# Reading a nanobody's interface with SCAI

The surface our nanobody covers on arthropod Protein SCAI is made of helical segments and the loops that join them. It mixes leucines, a methionine and a tryptophan with serines, threonines and backbone groups, so it offers both nonpolar packing and hydrogen bonds.

Here is the target, possibly one domain of the full protein: MCFFYPTEQLQHNGSLFTLFLHSPLTAFCLICNILTVKMHLWERANSYVDRFITEASRLFTSKVKPDVSYIQFFGDDFLRLLLLRYVFCHVVLRHHRAFVGEQYLPRCQPPLPLASFLDEISLKKYVRELAKHLDVLSHFENFE

Here is the starting nanobody: EVQLVESGGGLVQAGGSLRLSCVASGIDIEFGFLAWYRQPPGNERDWVATIVAIFTKYADSVKGRFTVSRDNAKNTLYLQMNSLEPEDTATYYCWDLETNIWGQGTLVTVSS

Folding the sequences together gives this model.
Amino acid sequence: MCFFYPTEQLQHNGSLFTLFLHSPLTAFCLICNILTVKMHLWERANSYVDRFITEASRLFTSKVKPDVSYIQFFGDDFLRLLLLRYVFCHVVLRHHRAFVGEQYLPRCQPPLPLASFLDEISLKKYVRELAKHLDVLSHFENFE
Amino acid sequence: EVQLVESGGGLVQAGGSLRLSCVASGIDIEFGFLAWYRQPPGNERDWVATIVAIFTKYADSVKGRFTVSRDNAKNTLYLQMNSLEPEDTATYYCWDLETNIWGQGTLVTVSS
């Protein structure tokens, strides 16, 4: 059985993890203190999130030999999207200055081999470009 | 078919209070990026407050006087306005960022 859950410190921001799974760009804006966004900026920002999701899907199918329980996740469009949004949340929080440390990162069961996945330059690139587009690059670190 | 419908506006004396409602259909207000704006007569729309999940932000001019909240069971966004001043006179709109849908507005008039 697969599930994604916040750690205890991330639970302190309880609705934030759920928001990342439901509305990833909205959650991104929230942690970067973005109060309003003009529509054209919003639409372009969404394209960076979409590119992240597409690349994460490609990497998952090509580089990760998932536990058999994840095969059913990938056969369901909704569950697959939740998994990929979990990955987005993890990468974003891992590089956000306010969420430094493993105690803030969401977890999954069974564990994913995220080290070879999360450190992919292509995934970090899309988060970096999103942050640059929304002029919030100063909220983040360690994109190298 | 996303729809936002504001209500609760009216005439109130300075120092009074009003609560505005924005009933949503076609979106789930619990996870929305939602805001209140106001348009004073003859002027542009000004940002008032934003609510995203449990987080809220307010324009400096309304901090401490206005509170945004929501009732997820009724899919309704609220704006509680206290200590009203004549400069708060405006048509108040709710807005959803993800759909870029505005309500029709509700008029608030604050008399001296």
């Amino acid at each position: 059985m697969c599930f994604f859950y916040p750690t205890e410190q991330l639970q302190h921001n309880g609705s934030l993890f759920t928001l990342f799974l439901h509305s990833p760009l909205t959650a991104f804006c929230l942690i970067c203190n973005i109060l309003t966004v003009k529509m054209h900026l919003w639409e372009r920002a969404n394209s960076y999130v979409d590119r992240f999701i597409t690349e994460a899907s490609r990497l998952f199918t090509s580089k990760v030999k998932p536990d058999v329980s994840y095969i059913q996740f990938f056969g369901d469009d909704f569950l697959r999207l939740l998994l990929l949004r979990y990955v987005f949340c993890h990468v974003v929080l891992r590089h956000h200055r306010a969420f430094v440390g493993e105690q803030y990162l969401p977890r999954c069961q069974p564990p994913l081999p995220l080290a070879s996945f999360l450190d992919e330059i292509s995934l970090k690139k899309y988060v970096r470009e999103l942050a640059k587009h929304l002029d919030v690059l100063s909220h983040f670190e360690n994109f190298e | 078919e996303v729809q936002l419908v504001e209500s609760g506006g009216g005439l109130v004396q300075a120092g009074g209070s009003l609560r505005l409602s924005c009933v949503a259909s076609g979106i789930d207000i619990e996870f929305g990026f939602l805001a209140w704006y106001r348009q004073p007569p003859g002027n542009e729309r000004d940002w008032v407050a934003t609510i995203v999940a449990i987080f809220t932000k307010y324009a400096d001019s309304v901090k401490g006087r206005f509170t945004v909240s929501r009732d997820n069971a009724k899919n309704t966004l609220y704006l509680q306005m206290n200590s009203l001043e004549p400069e708060d006179t405006a048509t108040y709109y709710c807005w959803d960022l993800e759909t870029n849908i505005w309500g029709q507005g509700t008029l608030v008039t604050v008399s001296s």

All the structures and binding effects we discuss come from computation, not measurement. Residues are numbered sequentially along each chain, without an antibody numbering scheme. Each round makes several edits at once to the parent sequence, meaning the best binder so far.

## CDR1 and its neighbors across the helices

We begin with F to T at position 33, I to S at position 54 and K to L at position 57. The binder's F33 rests against target T26 and L35, its I54 grazes target S15, and its K57 hydrogen-bonds to target N33 while lying against L35. Do these edits raise predicted binding?

They don't; they lower it sharply, and the binder has no reliable placement. Losing an aromatic ring and a hydrogen bond together is a plausible cause.

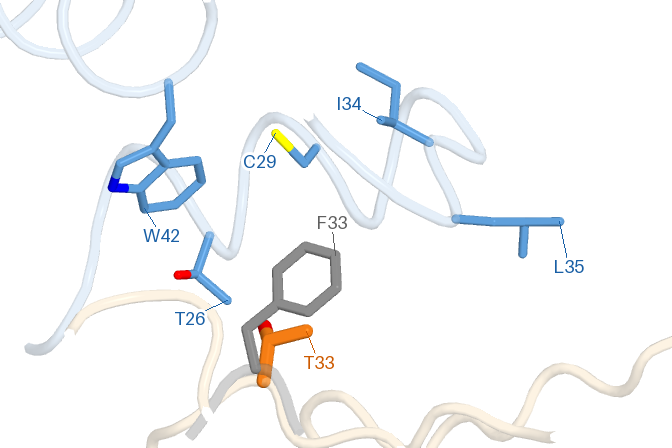
F to T at position 33 is overlaid on the parent's pose, with the old side chain gray, the new one orange, and target T26, C29, I34, L35 and W42 blue. These views use one predicted model apiece and draw its polar contacts as dashes; a bond that most other predictions lack is treated as absent in the text.

Now take F to T at position 33 with F to V at position 55 and L to M at position 97. In the parent sequence, these positions touch target T26 and L35, target L30, and target W42, respectively. Is this variant expected to hold onto the target as well as before?

No, it is predicted to hold far less well, and its contacts are uncertain. Two rings become short, branched side chains, which may leave gaps in the packing.

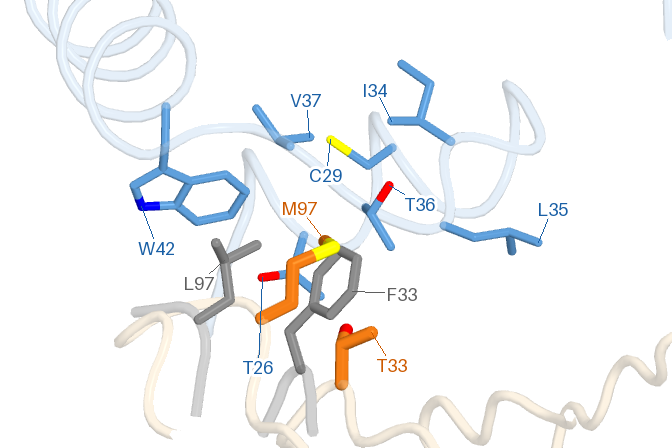
L to M at position 97 and F to T at position 33 appear with target residues including T26, L35 and W42.

Consider F to W at position 31 and E to W at position 98. Binder F31 lies on target T18, L19 and H22, while binder E98, in CDR3, hydrogen-bonds to target S23 and T26 and leans on W42. Would you call this pair affinity-enhancing, affinity-reducing or neutral in the prediction?

It is computed to be strongly affinity-reducing, with no trustworthy pose. Tryptophan may be too bulky at either site, and it cannot accept hydrogen bonds as glutamate does.

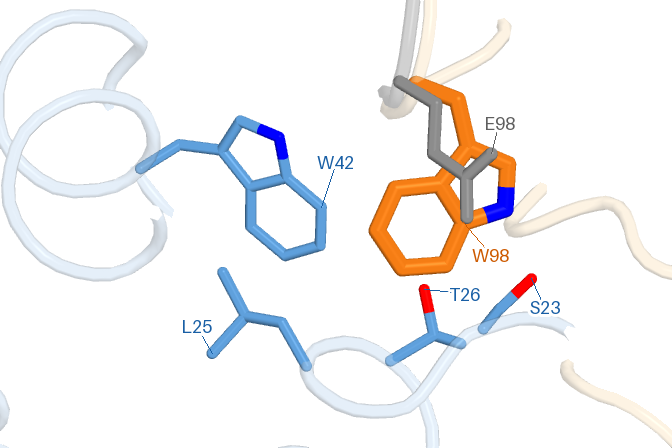
E to W at position 98 is overlaid on the parent's pose beside target S23, L25, T26 and W42.

At the same sites, try F to S at position 31, facing target T18, L19 and H22, and E to Y at position 98, facing target S23, T26 and W42. Does modelled binding rise?

It doesn't; it falls a long way, and no clear arrangement emerges. Serine probably covers too little of the helix, while tyrosine may carry its hydroxyl beyond glutamate's partners.

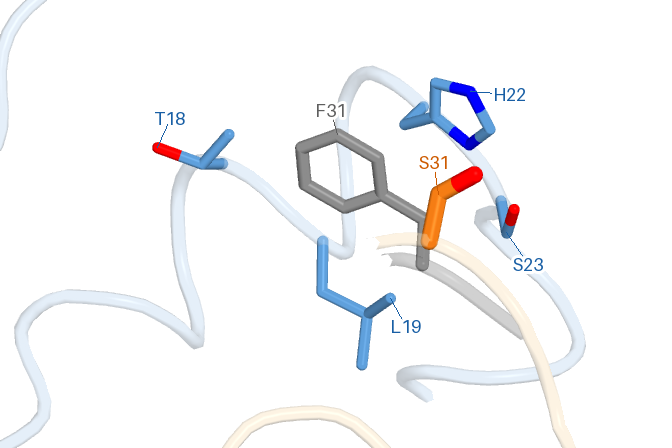
F to S at position 31 is overlaid on the parent's pose beside target T18, L19, H22 and S23.

Both CDR1 phenylalanines change with F to N at position 31 and F to Y at position 33. The first ring covers target T18, L19 and H22, and the second target T26 and L35. Does the variant keep its predicted grip?

No, the modelled grip is much weaker and the pose doubtful. Asparagine offers less packing surface, and tyrosine's hydroxyl may be awkward to bury, but we cannot separate the two effects.

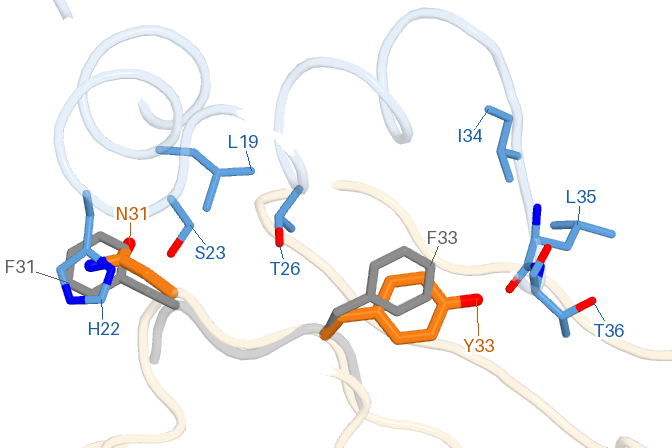
F to Y at position 33 and F to N at position 31 are overlaid on the parent's pose near target L19, H22, T26 and L35.

Next come F to I at position 33 and T to I at position 50. Binder F33 meets target T26 and L35, and binder T50 hydrogen-bonds to the backbone of that same L35. Is predicted affinity enhanced, reduced or unchanged?

It is greatly reduced in the prediction, which settles on no dependable pose. Isoleucine cannot make threonine's hydrogen bond, and it probably fills a flat ring's space poorly.

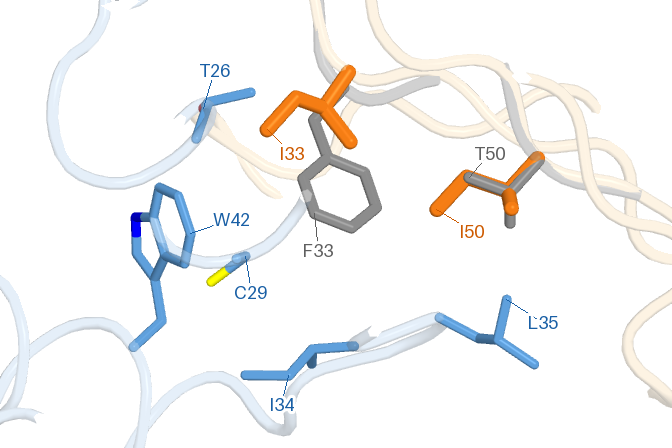
F to I at position 33 and T to I at position 50 are overlaid on the parent's pose near target T26, C29, I34, L35 and W42.

## CDR2 and CDR3, from target L30 to W42

Suppose we make F to Y at position 55 and E to H at position 98. Binder F55 sits on target L30, and binder E98 hydrogen-bonds to target S23 and T26 while touching W42. Does this raise predicted binding?

It does, and both edits enter the parent sequence. Binder Y55 stays on target L30 and adds a hydrogen bond to the backbone of target N13. Binder H98 loses the bond to target S23 but keeps the T26 bond and W42 contact, and binder L97 now reaches target V37. The added hydroxyl may explain the gain, though neither edit is tested alone.

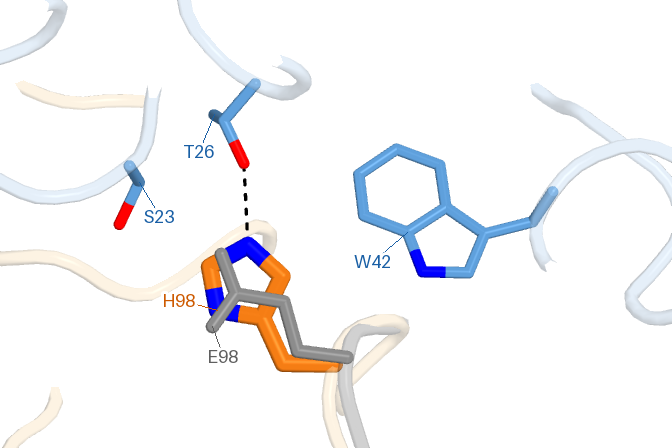
E to H at position 98 appears with target S23, T26 and W42.

On this parent sequence, make F to L at position 31, Y to I at position 55 and N to R at position 100. Binder F31 now touches target T18 and H22, Y55 engages target N13 and L30, and N100 rests on target M39. Is the variant modelled to hold on as well as its parent?

No, its predicted hold is far poorer, and its placement is unclear. Two rings and a hydrogen bond disappear, and a long, charged arginine may sit badly beside methionine.

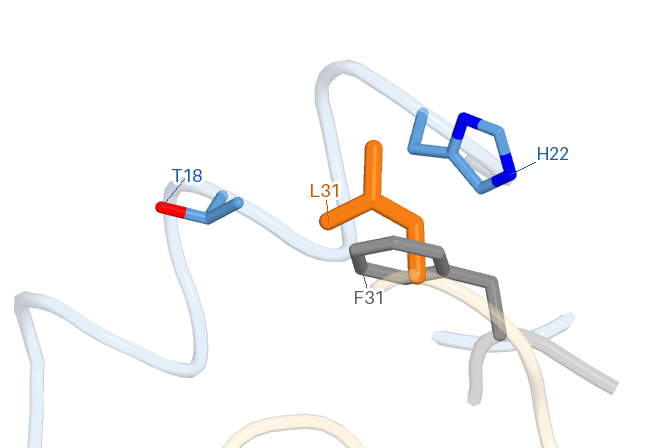
F to L at position 31 appears with target T18 and H22.

Take instead I to G at position 54, H to L at position 98 and N to A at position 100. Binder I54 touches target G14, H98 bonds to target T26 and meets W42, and N100 touches target M39. Should we expect an enhancing, reducing or neutral effect on affinity?

The computed effect is a large reduction, without reliable contacts to inspect. Leucine cannot hydrogen-bond to target T26, and glycine may loosen CDR2.

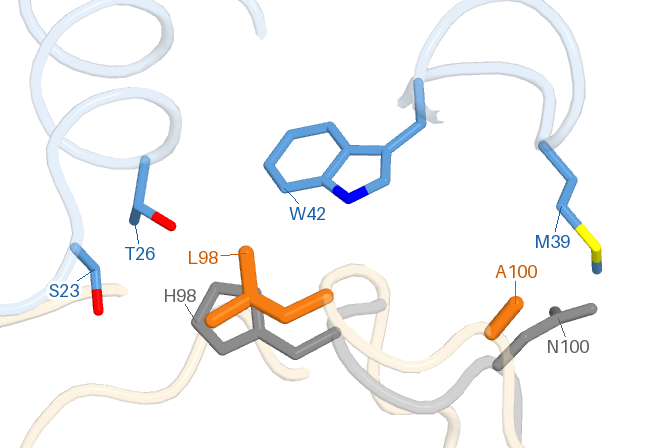
H to L at position 98 and N to A at position 100 appear with target S23, T26, M39 and W42.

Here are I to P at position 54 and L to F at position 97. The isoleucine lies against target G14, and the leucine against target V37 and W42. Does computed binding go up?

It doesn't; it drops steeply, leaving the pose unresolved. Proline may distort the CDR2 turn, or phenylalanine may crowd a space that suits leucine.

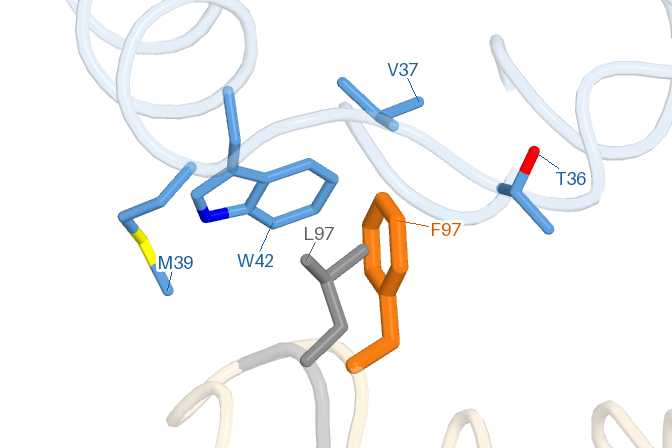
L to F at position 97 appears with target T36, V37, M39 and W42.

This round combines F to L at position 31, V to G at position 52 and I to T at position 54. The old side chains contact target T18 and H22, target L30, and target G14, respectively. Does the predicted hold survive intact?

No, it is modelled as far weaker, with no convincing placement. Glycine removes the side chain covering target L30, and leucine may fit the helix less well than a ring.

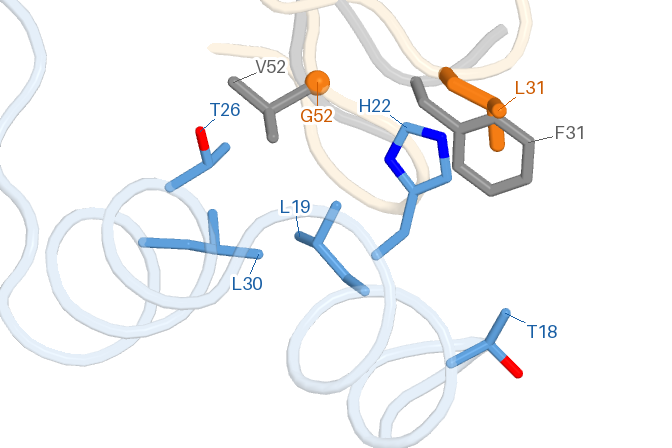
F to L at position 31 and V to G at position 52 are overlaid on the parent's pose near target T18, L19, H22, T26 and L30.

Now add charges: W to R at position 95 and N to E at position 100, together with I to V at position 54. Binder W95 only brushes target V37 and M39, N100 contacts target M39, and I54 contacts target G14. Is this variant predicted to be affinity-enhancing, affinity-reducing or neutral?

It comes out strongly affinity-reducing in the model, and the pose is uncertain. The light contacts of W95 explain little here. Perhaps the charges suit this nonpolar patch poorly, or the tryptophan supports the binder's own structure.

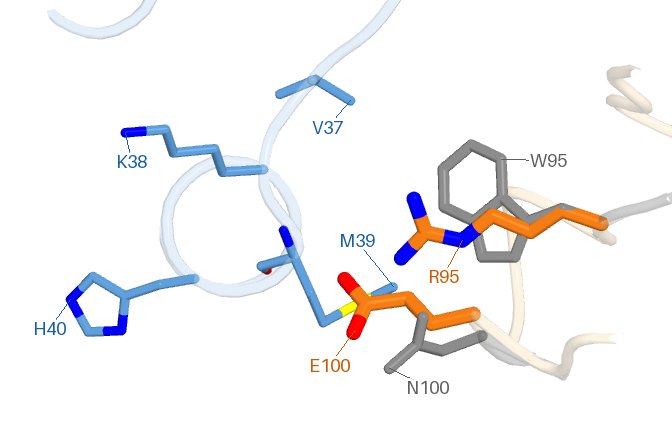
N to E at position 100 and W to R at position 95 are overlaid on the parent's pose near target V37, K38, M39 and H40.

## Along the target from N13 to N33

Consider F to E at position 31 and Y to F at position 55. Binder F31 covers target T18 and H22, while binder Y55 touches target L30 and bonds to the backbone of target N13. Do these edits improve modelled binding?

They don't; they weaken it greatly, and no firm pose remains. Phenylalanine gives up the hydrogen bond, but the starting design accommodates it, so a charge pressed against the helix at position 31 is the likelier problem.

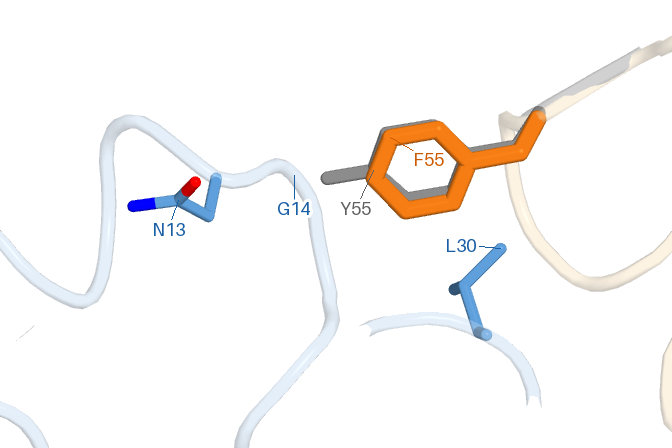
Y to F at position 55 is overlaid on the parent's pose beside target N13, G14 and L30.

Within CDR2, make I to T at position 54 and Y to R at position 55. The isoleucine touches target G14, and the tyrosine engages target N13 and L30. Is this variant expected to hold on as well as before?

Yes, and the prediction is even better, so both edits join the parent sequence. Binder T54 makes no consistent target contact. Binder R55 lies along target L30 and hydrogen-bonds to its backbone and to target N33. Elsewhere, binder F31 regains target L19 and binder V52 reaches target L35. Arginine plausibly helps by combining a nonpolar stem with a hydrogen-donating tip, though threonine could contribute indirectly.

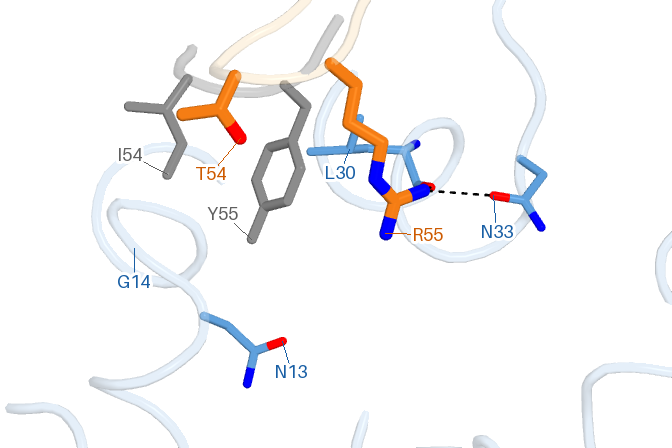
Y to R at position 55 and I to T at position 54 appear with target N13, G14, L30 and N33.

Now take F to H at position 31, A to L at position 53 and H to E at position 98. Binder F31 covers target T18, L19 and H22, A53 scarcely reaches target L19 and L30, and H98 touches target T26 and W42, hydrogen-bonding to the former. Would you class the predicted effect on affinity as enhancing, reducing or neutral?

It is computed to be enhancing, and all three edits are kept. Binder H31 preserves the ring's contacts and adds a hydrogen bond from its backbone to target S23. Binder L53 spans target S15, L19 and L30. The restored E98 nestles against target S23 and L25, bonding to the backbones of target L25 and T26 and to the T26 side chain.

Nearby, binder F33 trades target W42 for C29 and I34, and binder L97 gains target L25. Binder V52 leaves target L35, and R55 loses its bond to the target backbone. Leucine probably fills spare room while glutamate caps the start of a helix, but no single edit can take the credit.

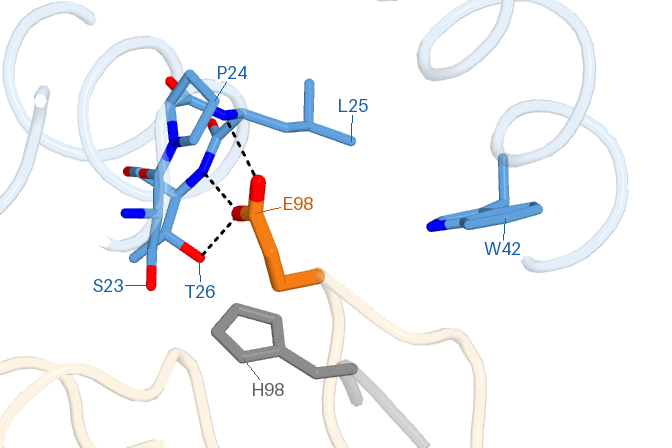
H to E at position 98 appears with target S23, P24, L25, T26 and W42.

## The interface as a whole

This last variant is the best overall, with a confidently modelled interface and far better predicted binding than the start. It carries H31, L53, T54 and R55, with position 98 back at glutamate.

Its sequence is: EVQLVESGGGLVQAGGSLRLSCVASGIDIEHGFLAWYRQPPGNERDWVATIVLTRTKYADSVKGRFTVSRDNAKNTLYLQMNSLEPEDTATYYCWDLETNIWGQGTLVTVSS

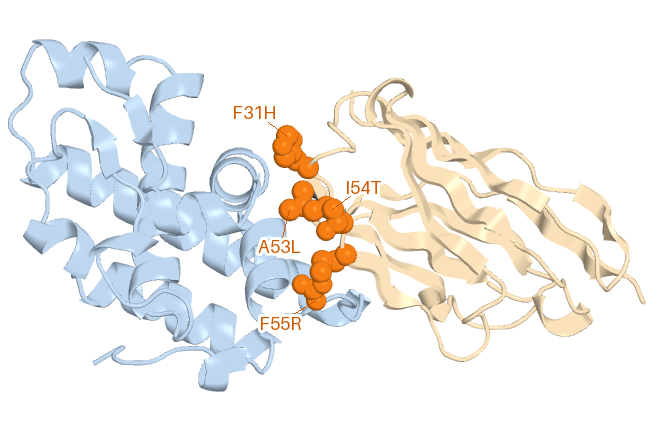
The whole final complex shows the target in pale blue and the binder in pale orange, with side chains that differ from the start as orange spheres.

So what does this target want? Because edits always come in groups, each preference is an inference. The predictions favor a single ring, histidine or phenylalanine, at binder position 31 against target T18, L19 and H22. They favor keeping binder F33 over target T26 and L35, with binder T50 bonded to the L35 backbone.

Around target L30, they favor nonpolar binder residues V52 and L53, plus a side chain at position 55 that both packs and hydrogen-bonds, such as arginine or tyrosine. Position 54 need not touch the target. In CDR3, they favor L97 against target V37 and W42, and glutamate or histidine at position 98 to bond with target T26.

The predictions argue against combinations that remove or enlarge the CDR1 rings, shorten position 55, put glycine or proline at positions 52 or 54, place large aromatics or leucine at position 98, or bring charges up to target M39.